# Editing a nanobody against a DJ-1/PfpI domain protein

The target is a DJ-1/PfpI domain-containing protein from an Alphaproteobacteria bacterium.

Target sequence: MLVLPGGVKALEKLRQEKHVPAFIARWNERRKPIASTCHGAQLLISAKVAKGRKLSAYYSIEDDVNNAGAQYVNAPFVVDGNLVSSPHYQWMGEWMNAAIDLARKA

Starting nanobody, numbered sequentially along the chain: QVQLQESGGGLVQAGGSLRLSCAASGSDSKIKIEGWYRQAPGKQRELLASIDYKDDTSYADSVKDRFTISRDNAKNTVYLQINSLKPEDTAVYYCNSADDYSEVGGRLYWGQGTQVTVSS

The two are predicted to dock like this:
């Protein structure tokens, strides 16, 4: 399972490293489980794997998610295929339980 | 500080309906999401429905056609209408709300729960 935690300063750095978005794209191409929270969606956007997906992300980046061609969902957690997402670490328990359930079925 | 109080639970025959209420009181808040959950004995807490500050709703597939979340902002109350009840719906029902002060400073508030018991 690939976990994309929050932390906008770290993610701004990582999304510029070409091998990071490329790895995420290959991981997703194989439909392996991804769990993202908060600003972790920025890596999904840079990896070009957000388009056509339902997902949540930090409350402030709803427009960024929608403009990337995804559907922003403001809910405690969101499951869409191999992707489990949440808007904020406050939902850690619900988000990680859903992610573990997804990984066990994969 | 936000305080949440659930009400509207009780004993109901299979096929019946209840409307659960979640009344909020306390400080002004930047509430981003409100939701309803349930927990049966020995099971994990299950998210049923959520409503955000723009009135966008989301539902668990297991309840999508039977449960409806709504909000009355004038009363600071969120409702869960639960229809076509089955014995499997027997659980303690909880509401919650989440605020957001910052990327690292959001709080999660829970009510004490209301018991729903569905008899056959």
């Amino acid at each position: 399972m690939l976990v994309l935690p929050g932390g906008v300063k770290a993610l701004e750095k990582l999304r510029q490293e070409k091998h990071v978005p490329a790895f995420i794209a290959r991981w997703n191409e194989r439909r392996k489980p991804i769990a993202s929270t908060c600003h972790g969606a920025q890596l999904l956007i840079s990896a070009k794997v957000a388009k056509g997906r339902k997902l949540s992300a930090y409350y402030s980046i709803e427009d960024d998610v929608n403009n990337a061609g995804a559907q922003y969902v403001n809910a405690p957690f969101v499951v869409d295929g191999n992707l489990v997402s949440s808007p904020h670490y406050q939902w850690m328990g619900e988000w990680m339980n859903a992610a573990i359930d997804l990984a066990r079925k994969a | 500080q936000v305080q949440l109080q659930e009400s509207g639970g009780g004993l109901v025959q299979a096929g019946g309906s209840l409307r659960l209420s979640c009344a909020a009181s306390g400080s002004d808040s930047k509430i981003k999401i409100e939701g309803w959950y349930r927990q049966a004995p020995g099971k994990q807490r299950e998210l049923l429905a959520s409503i955000d500050y723009k009135d966008d709703t989301s539902y668990a597939d297991s309840v999508k056609d039977r449960f409806t979340i709504s909000r009355d902002n004038a009363k600071n109350t969120v409702y869960l209408q639960i229809n076509s009840l089955k014995p499997e719906d027997t659980a303690v029902y909880y509401c919650n709300s989440a605020d957001d002060y910052s990327e690292v400073g959001g709080r999660l508030y829970w009510g004490q729960g209301t018991q729903v018991t569905v008899s056959s």

All structures and outcomes here are computed rather than measured, so real binding may differ.

## Variant 1: D100→V and G106→W

In the binder's CDR3, D100 hydrogen-bonds to target Y58 and rests against Y58 and Y59, while G106 only grazes target H88 and Q90. Are D100→V and G106→W together likely to harm binding?

Prediction: Yes, likely very harmful. No reliable bound arrangement emerges. Valine cannot make aspartate's hydrogen bond, and tryptophan may crowd the loop, but either edit could be responsible. The starting design remains the incumbent, the best design so far and the base for the next edit.

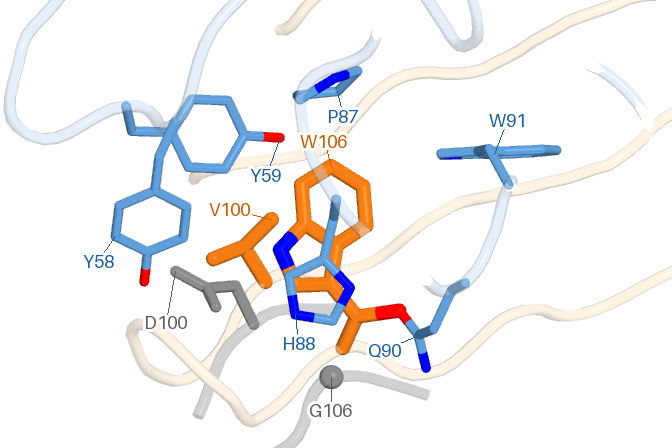
D100→V and G106→W are shown near target Y58, Y59, H88 and Q90, with old side chains in gray, new ones in orange and target residues in blue. Dashes in these pictures mark polar contacts in a single prediction; only those that persist from model to model count as bonds in the text.

## Variant 2: S102→D

Binder S102, in CDR3, makes a backbone hydrogen bond with target H88. Is S102→D something I'd regret ordering, binding-wise?

Prediction: Probably; binding is expected to get much worse. The variant cannot be placed on the target with confidence. Aspartate could in principle keep a backbone bond, so its added charge or bulk may be unsettling the loop, which already carries several acidic residues. The incumbent keeps S102.

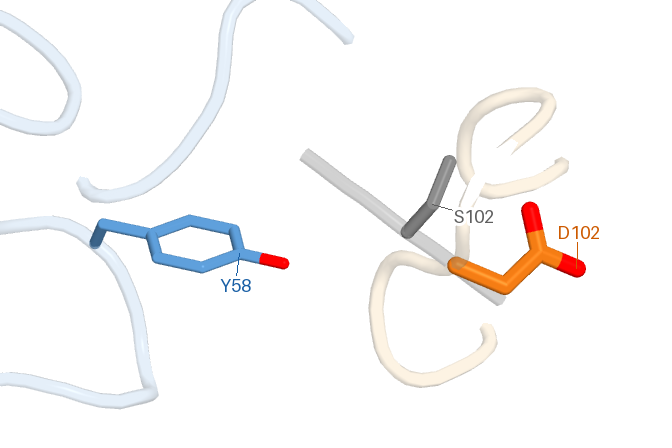
S102→D is shown near target Y58, with the variant laid onto the earlier design's pose.

## Variant 3: I33→L

Binder I33, in CDR1, nestles against target Y59, N74, A75, P76 and W91. Is I33→L favourable or unfavourable for binding?

Prediction: Favourable. L33 keeps the contacts with target N74, A75, P76 and W91 and gives up Y59. Leucine is similarly hydrophobic but branches farther from the backbone, a shape that may fit this largely nonpolar patch more comfortably. The variant becomes the incumbent.

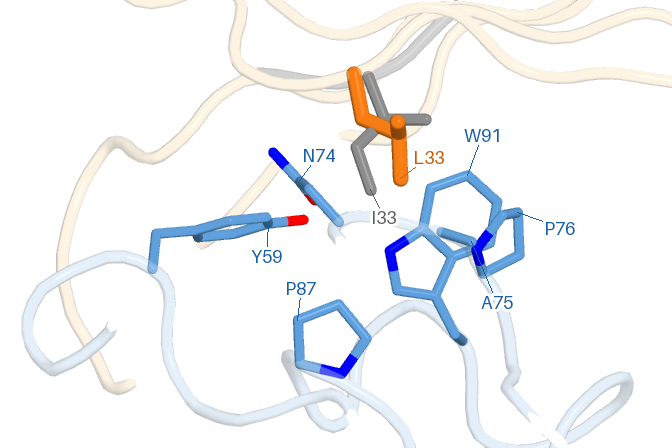
I33→L is shown among target Y59, N74, A75, P76 and W91.

## Variant 4: A98→F

The small side chain of binder A98, in CDR3, lies against target W91. Does the binder bind the target better with A98→F?

Prediction: No, far worse. The modelled complex is too uncertain to assign new contacts. An aromatic ring can pair well with tryptophan, but the space here probably suits a methyl group and little more. The edit is dropped.

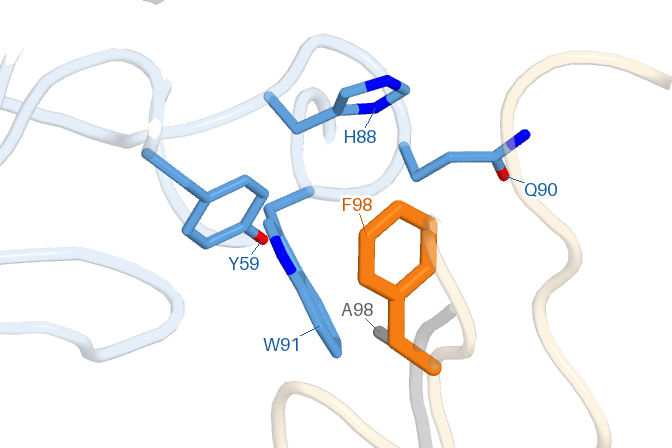
A98→F is shown beside target Y59, H88, Q90 and W91.

## Variant 5: K32→S

Binder K32, in CDR1, leans on target Y59 and makes a backbone hydrogen bond with target N74. Should I expect K32→S to boost binding?

Prediction: No, expect a steep decline. The variant finds no convincing position on the target. Lysine's long carbon chain can lie along a tyrosine ring, and serine is probably too short to replace that contact. The incumbent keeps K32.

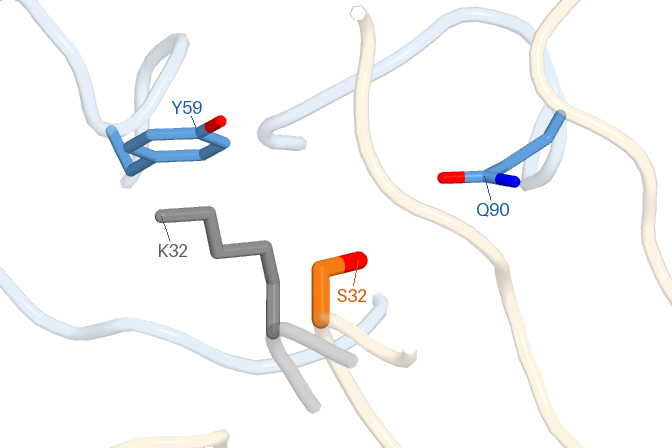
K32→S is shown with target Y59 and Q90.

## Variant 6: S58→V

Binder S58, in CDR2, only brushes target V73 and A75. Should the S58→V variant be considered a downgrade from the incumbent?

Prediction: No, an upgrade. Binder V58 now sits against target A75. Replacing a small polar side chain with a slightly larger hydrophobic one plausibly fills a gap at the edge of the nonpolar patch. The incumbent now carries I33→L and S58→V.

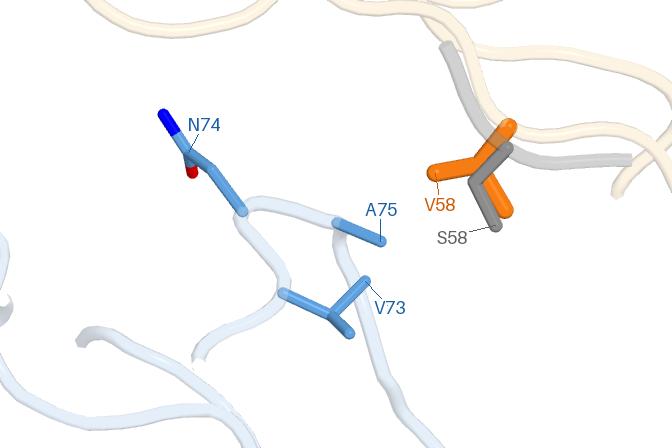
S58→V is shown next to target V73, N74 and A75.

## Variant 7: V104→Y and G105→E

In CDR3, binder V104 makes a backbone hydrogen bond with target Y89, and binder G105 lightly touches target H88 and Y89. Are V104→Y and G105→E together likely to harm binding?

Prediction: No, likely beneficial. The contacts do not explain why. Binder Y104 has no consistent target partner, E105 only grazes target H88, and binder E103 loses its backbone hydrogen bond to H88. A change in the loop's preferred shape is possible, but neither edit can take the credit alone. Both join the incumbent.

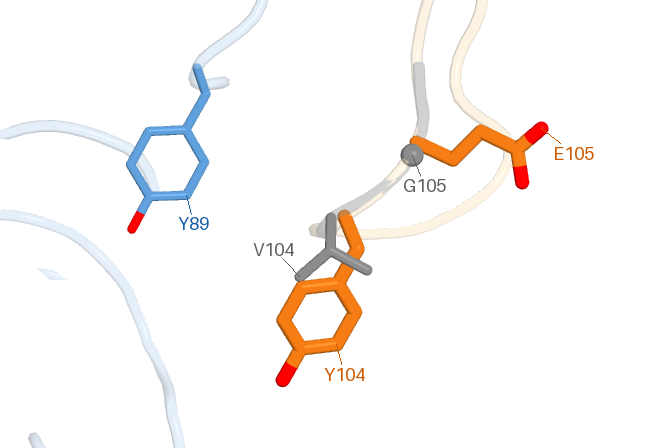
V104→Y and G105→E are shown with target Y89.

## Variant 8: D56→N and D100→E

Binder D56, in CDR2, makes no lasting target contact, while D100 hydrogen-bonds to target Y58 and rests against Y58 and Y59. Would I regret ordering D56→N with D100→E, binding-wise?

Prediction: Probably; computed binding gets worse. E100 keeps both interactions with target Y58 but leaves Y59. Binder S102 loses its bond to target H88, and binder E103 lets go of target H39. In exchange, binder A98 reaches target Q90, and binder Y104 meets target H39 and Y58. The longer glutamate may shift CDR3, though this pair cannot separate its effect from that of D56→N. Neither edit is kept.

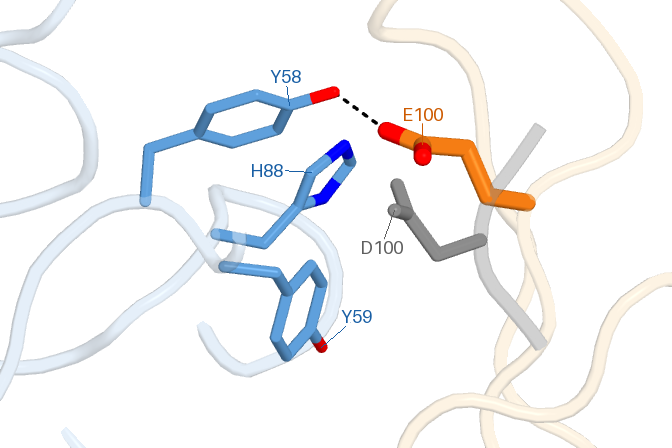
D100→E is shown near target Y58, Y59 and H88.

## Variant 9: L33→T

Binder L33 fits against target N74, A75, P76 and W91. Is L33→T favourable or unfavourable for binding?

Prediction: Strongly unfavourable. T33 only skims target N74 and W91. The binder's framework residue L47 also loses target F77, although binder V58 gains target V73. Threonine is shorter and more polar than leucine and probably leaves the patch poorly covered. The incumbent keeps L33.

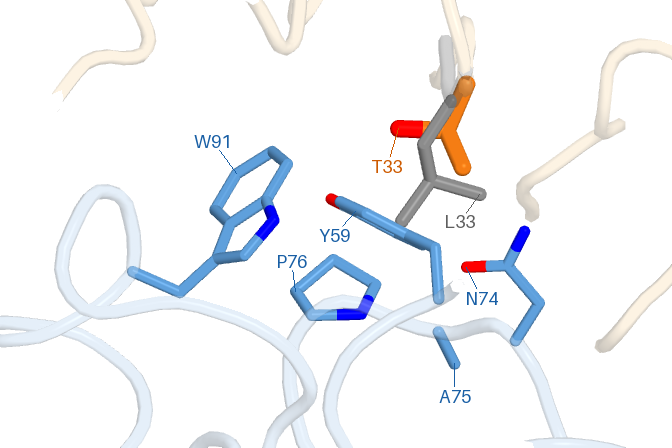
L33→T is shown facing target N74, A75, P76 and W91.

## Variant 10: A98→F

Binder A98 still lies against target W91, now in an incumbent that also carries V58, Y104 and E105. Does this binder bind the target better with A98→F?

Prediction: No, far worse here too. F98 touches target Y59, H88, Q90 and W91, but binder D99 and R107 both lose their backbone hydrogen bonds to Q90. The ring seems to wedge the loop away from that residue, so a side chain can gain contacts while the interface as a whole suffers. The edit is dropped.

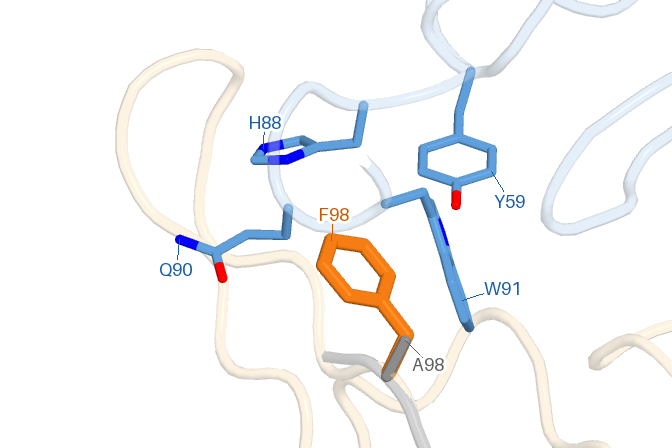
A98→F is shown among target Y59, H88, Q90 and W91.

## Variant 11: G106→M

Binder G106, in CDR3, makes only glancing contact with target H88 and Q90. Should I expect G106→M to boost binding?

Prediction: No, expect a large decline. M106 presses against target Y59, H88 and Q90 and makes a backbone hydrogen bond with Q90, while binder E103 regains its backbone bond to target H88. However, binder D99 loses its bond to target Q90, binder L33 loses target W91, and binder L47 loses target F77. Making room for a side chain here probably displaces the binder elsewhere. The incumbent keeps G106.

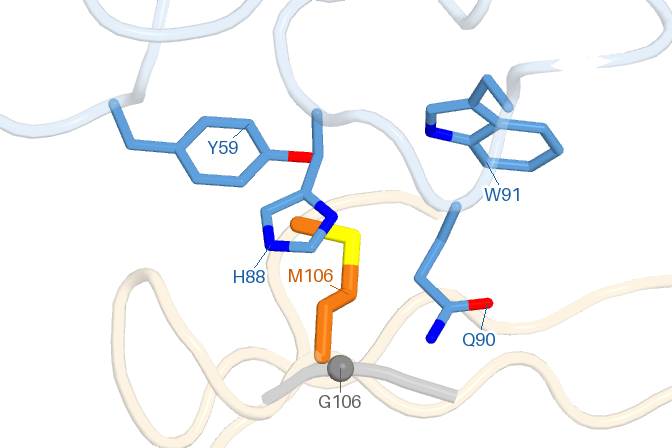
G106→M is shown beside target Y59, H88, Q90 and W91.

## Variant 12: D56→N

Binder D56, in CDR2, has no regular partner on the target. Should the variant with D56→N alone be considered a downgrade from the incumbent?

Prediction: Yes, a downgrade. N56 has no regular partner either, so direct contacts offer no explanation. The negative charge may matter at longer range or help shape CDR2. This also means the predicted decline in variant 8 cannot be pinned on D100→E. The incumbent keeps D56.

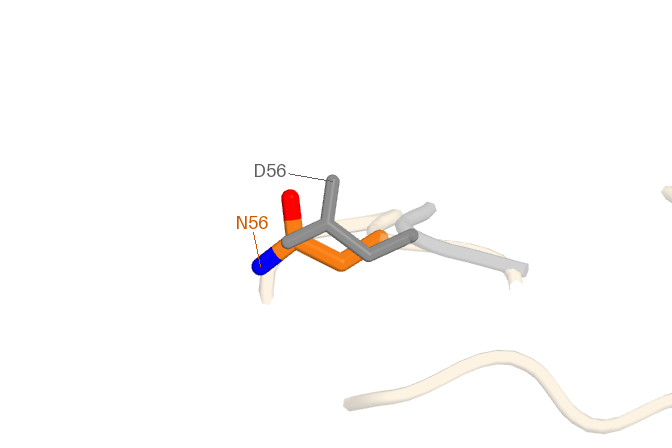
D56→N is shown with no target residue close enough to be drawn.

## Variant 13: L108→N

Binder L108, late in CDR3, rests on target Q90 and W91. Is L108→N likely to harm binding?

Prediction: Yes, likely harmful. N108 still touches target W91 and adds a hydrogen bond to the backbone of Q90, while binder E103 loses its hydrogen bond to target H39. An amide must shed water to enter an interface, and its new bond probably does not make up for leucine's hydrophobic contact with tryptophan. The edit is dropped.

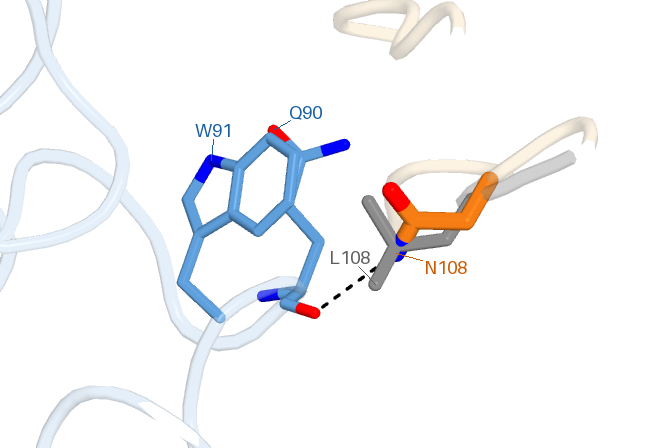
L108→N is shown with target Q90 and W91.

## Variant 14: S102→D and G106→M

Binder S102 makes a backbone hydrogen bond with target H88, and binder G106 just reaches target H88 and Q90. Is S102→D with G106→M something I'd regret ordering, binding-wise?

Prediction: Probably; modelled binding gets far worse. No trustworthy complex emerges. Each edit is also predicted to be very damaging alone, and there is no sign that either offsets the strain the other may put on CDR3. The incumbent stands.

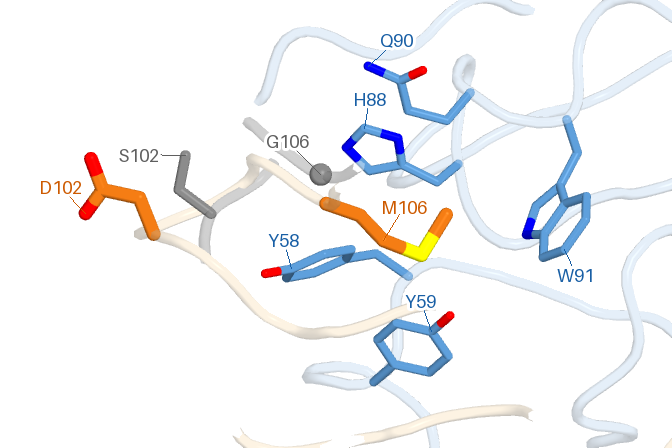
S102→D and G106→M are shown near target Y58, Y59, H88 and Q90.

## Variant 15: A98→F and G106→M

Binder A98 touches target W91, while binder G106 brushes target H88 and Q90. Is A98→F with G106→M favourable or unfavourable for binding?

Prediction: Strongly unfavourable. The binder's placement becomes too uncertain to read. Introduced separately, both larger side chains reach target Y59, H88 and Q90, so together they may compete for the same limited space. Neither edit is carried forward.

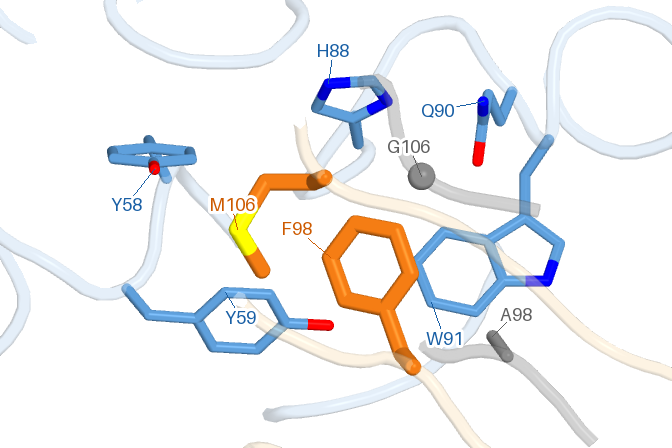
A98→F and G106→M are shown with target Y59, H88, Q90 and W91.

## Variant 16: L33→V

Binder L33 covers the patch formed by target N74, A75, P76 and W91. Does the binder bind the target better with L33→V?

Prediction: No, much worse. The variant has no dependable binding position. Valine is hydrophobic but, like threonine, is shorter than leucine and branches next to the backbone. This suggests that the site needs reach and shape as well as nonpolar character. L33 stays in the incumbent.

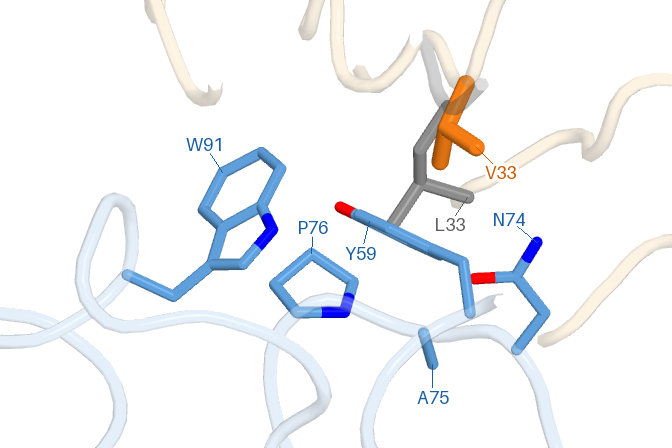
L33→V is shown near target N74, A75, P76 and W91, with the variant laid onto the earlier design's pose.

## Variant 17: D100→E and G106→M

Binder D100 hydrogen-bonds to target Y58 and lies against Y58 and Y59, while binder G106 skims target H88 and Q90. Should I expect D100→E with G106→M to boost binding?

Prediction: No, expect a sharp decline. E100 hydrogen-bonds to both target tyrosines, and M106 touches target Y58 and H88 and makes a backbone bond with Q90. Binder Y104 also gains target H39, Y58 and H88. Yet binder D99, S102 and E103 lose their hydrogen bonds to target Q90, H88 and H39, respectively. The loop appears to rearrange at a net cost, and G106→M alone could account for a decline this large. Both edits are dropped.

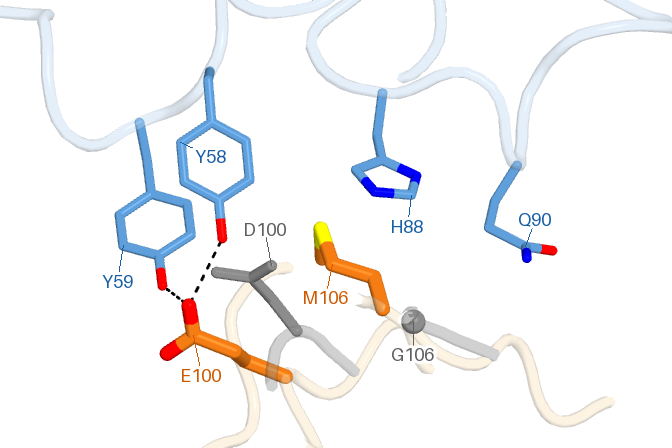
D100→E and G106→M are shown beside target Y58, Y59, H88 and Q90.

## Variant 18: L33→N

Binder L33 presents a nonpolar side chain to target N74, A75, P76 and W91. Should the L33→N variant be considered a downgrade from the incumbent?

Prediction: Yes, a major downgrade. N33 hydrogen-bonds to both the backbone and side chain of target N74, but leucine's packing is gone, and binder L47 loses target F77. Asparagine resembles leucine in outline, so its polarity is the likely problem on this surface. The incumbent is unchanged.

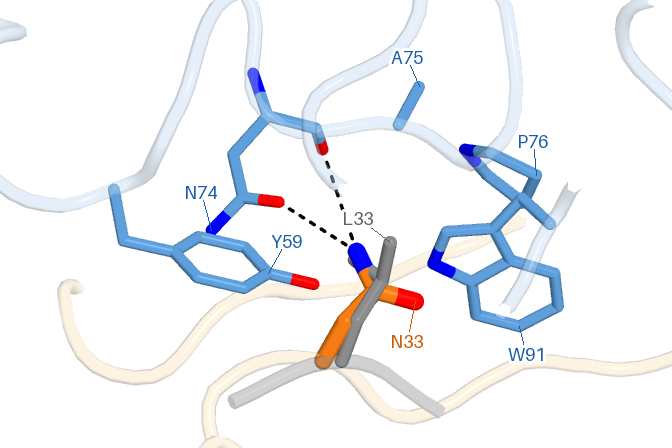
L33→N is shown among target N74, A75, P76 and W91.

## Variant 19: E103→F

Binder E103, in CDR3, lies against target H39 and Y58, with a hydrogen bond to H39 and a backbone hydrogen bond to Y58. Is E103→F likely to harm binding?

Prediction: Yes, likely harmful. F103 makes no sustained contact with the target, although binder S50 gains a contact with target P76. Phenylalanine cannot replace glutamate's hydrogen bond to histidine, and its ring apparently finds nowhere else to settle. The incumbent keeps E103.

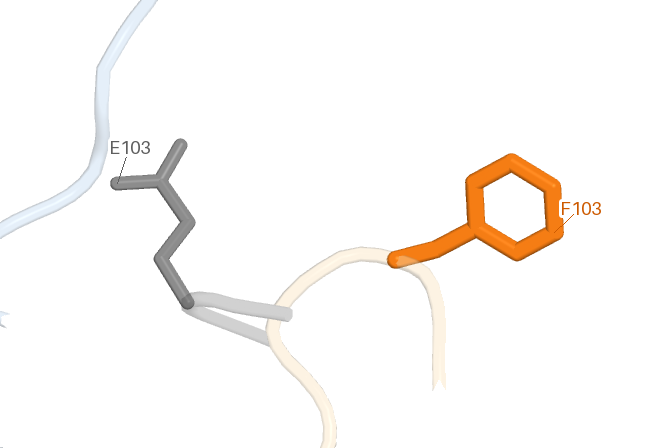
E103→F is shown with the old binder laid onto the new pose and no target residue close enough to be drawn.

## Which design comes out best?

Variant 7 does, carrying I33→L, S58→V, V104→Y and G105→E. It is predicted to bind far better than the starting design, with moderate confidence in the modelled interface.

Final sequence: QVQLQESGGGLVQAGGSLRLSCAASGSDSKIKLEGWYRQAPGKQRELLASIDYKDDTVYADSVKDRFTISRDNAKNTVYLQINSLKPEDTAVYYCNSADDYSEYEGRLYWGQGTQVTVSS

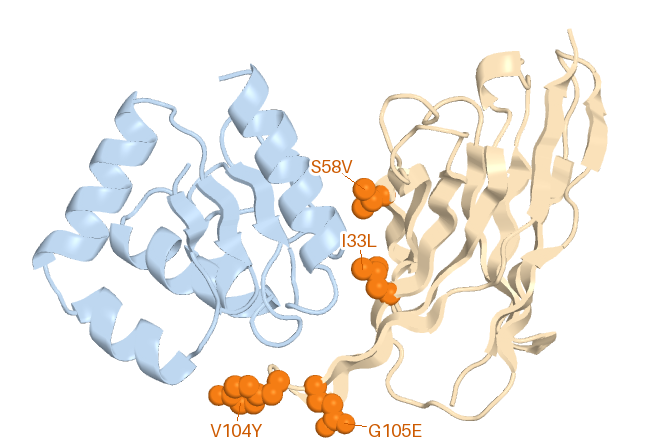
The whole final complex is shown with the target in pale blue, the binder in pale orange and the side chains that differ from the start as orange spheres.

## What does this target want from a binder?

The predictions favour well-fitted hydrophobic side chains over target A75, P76, F77 and W91. At binder position 33, leucine does better than isoleucine, while the shorter or more polar valine, threonine and asparagine do far worse than leucine. Valine is preferred to serine at binder position 58, and leucine to asparagine at 108. Binder L47 and N96 also cover this surface, though neither is tested.

Along target H88 and Q90, the predictions favour a CDR3 that keeps the backbone hydrogen bonds of binder D99, S102 and R107. That appears to call for small binder residues: alanine at 98, serine at 102 and glycine at 106.

Nearby, they favour the long chain of binder K32 against target Y59 and the carboxylate of binder E103 beside target H39. Binder D100 engages target Y58 and Y59, but no variant isolates its contribution. Binder D56 and the Y104 and E105 pair are also preferred, for reasons the contacts do not reveal.

Above all, the predictions argue against adding bulk at binder positions 98 and 106, placing aspartate at 102, or trading hydrophobic packing for hydrogen bonds at 33 and 108. Any new contact should be weighed against those it displaces.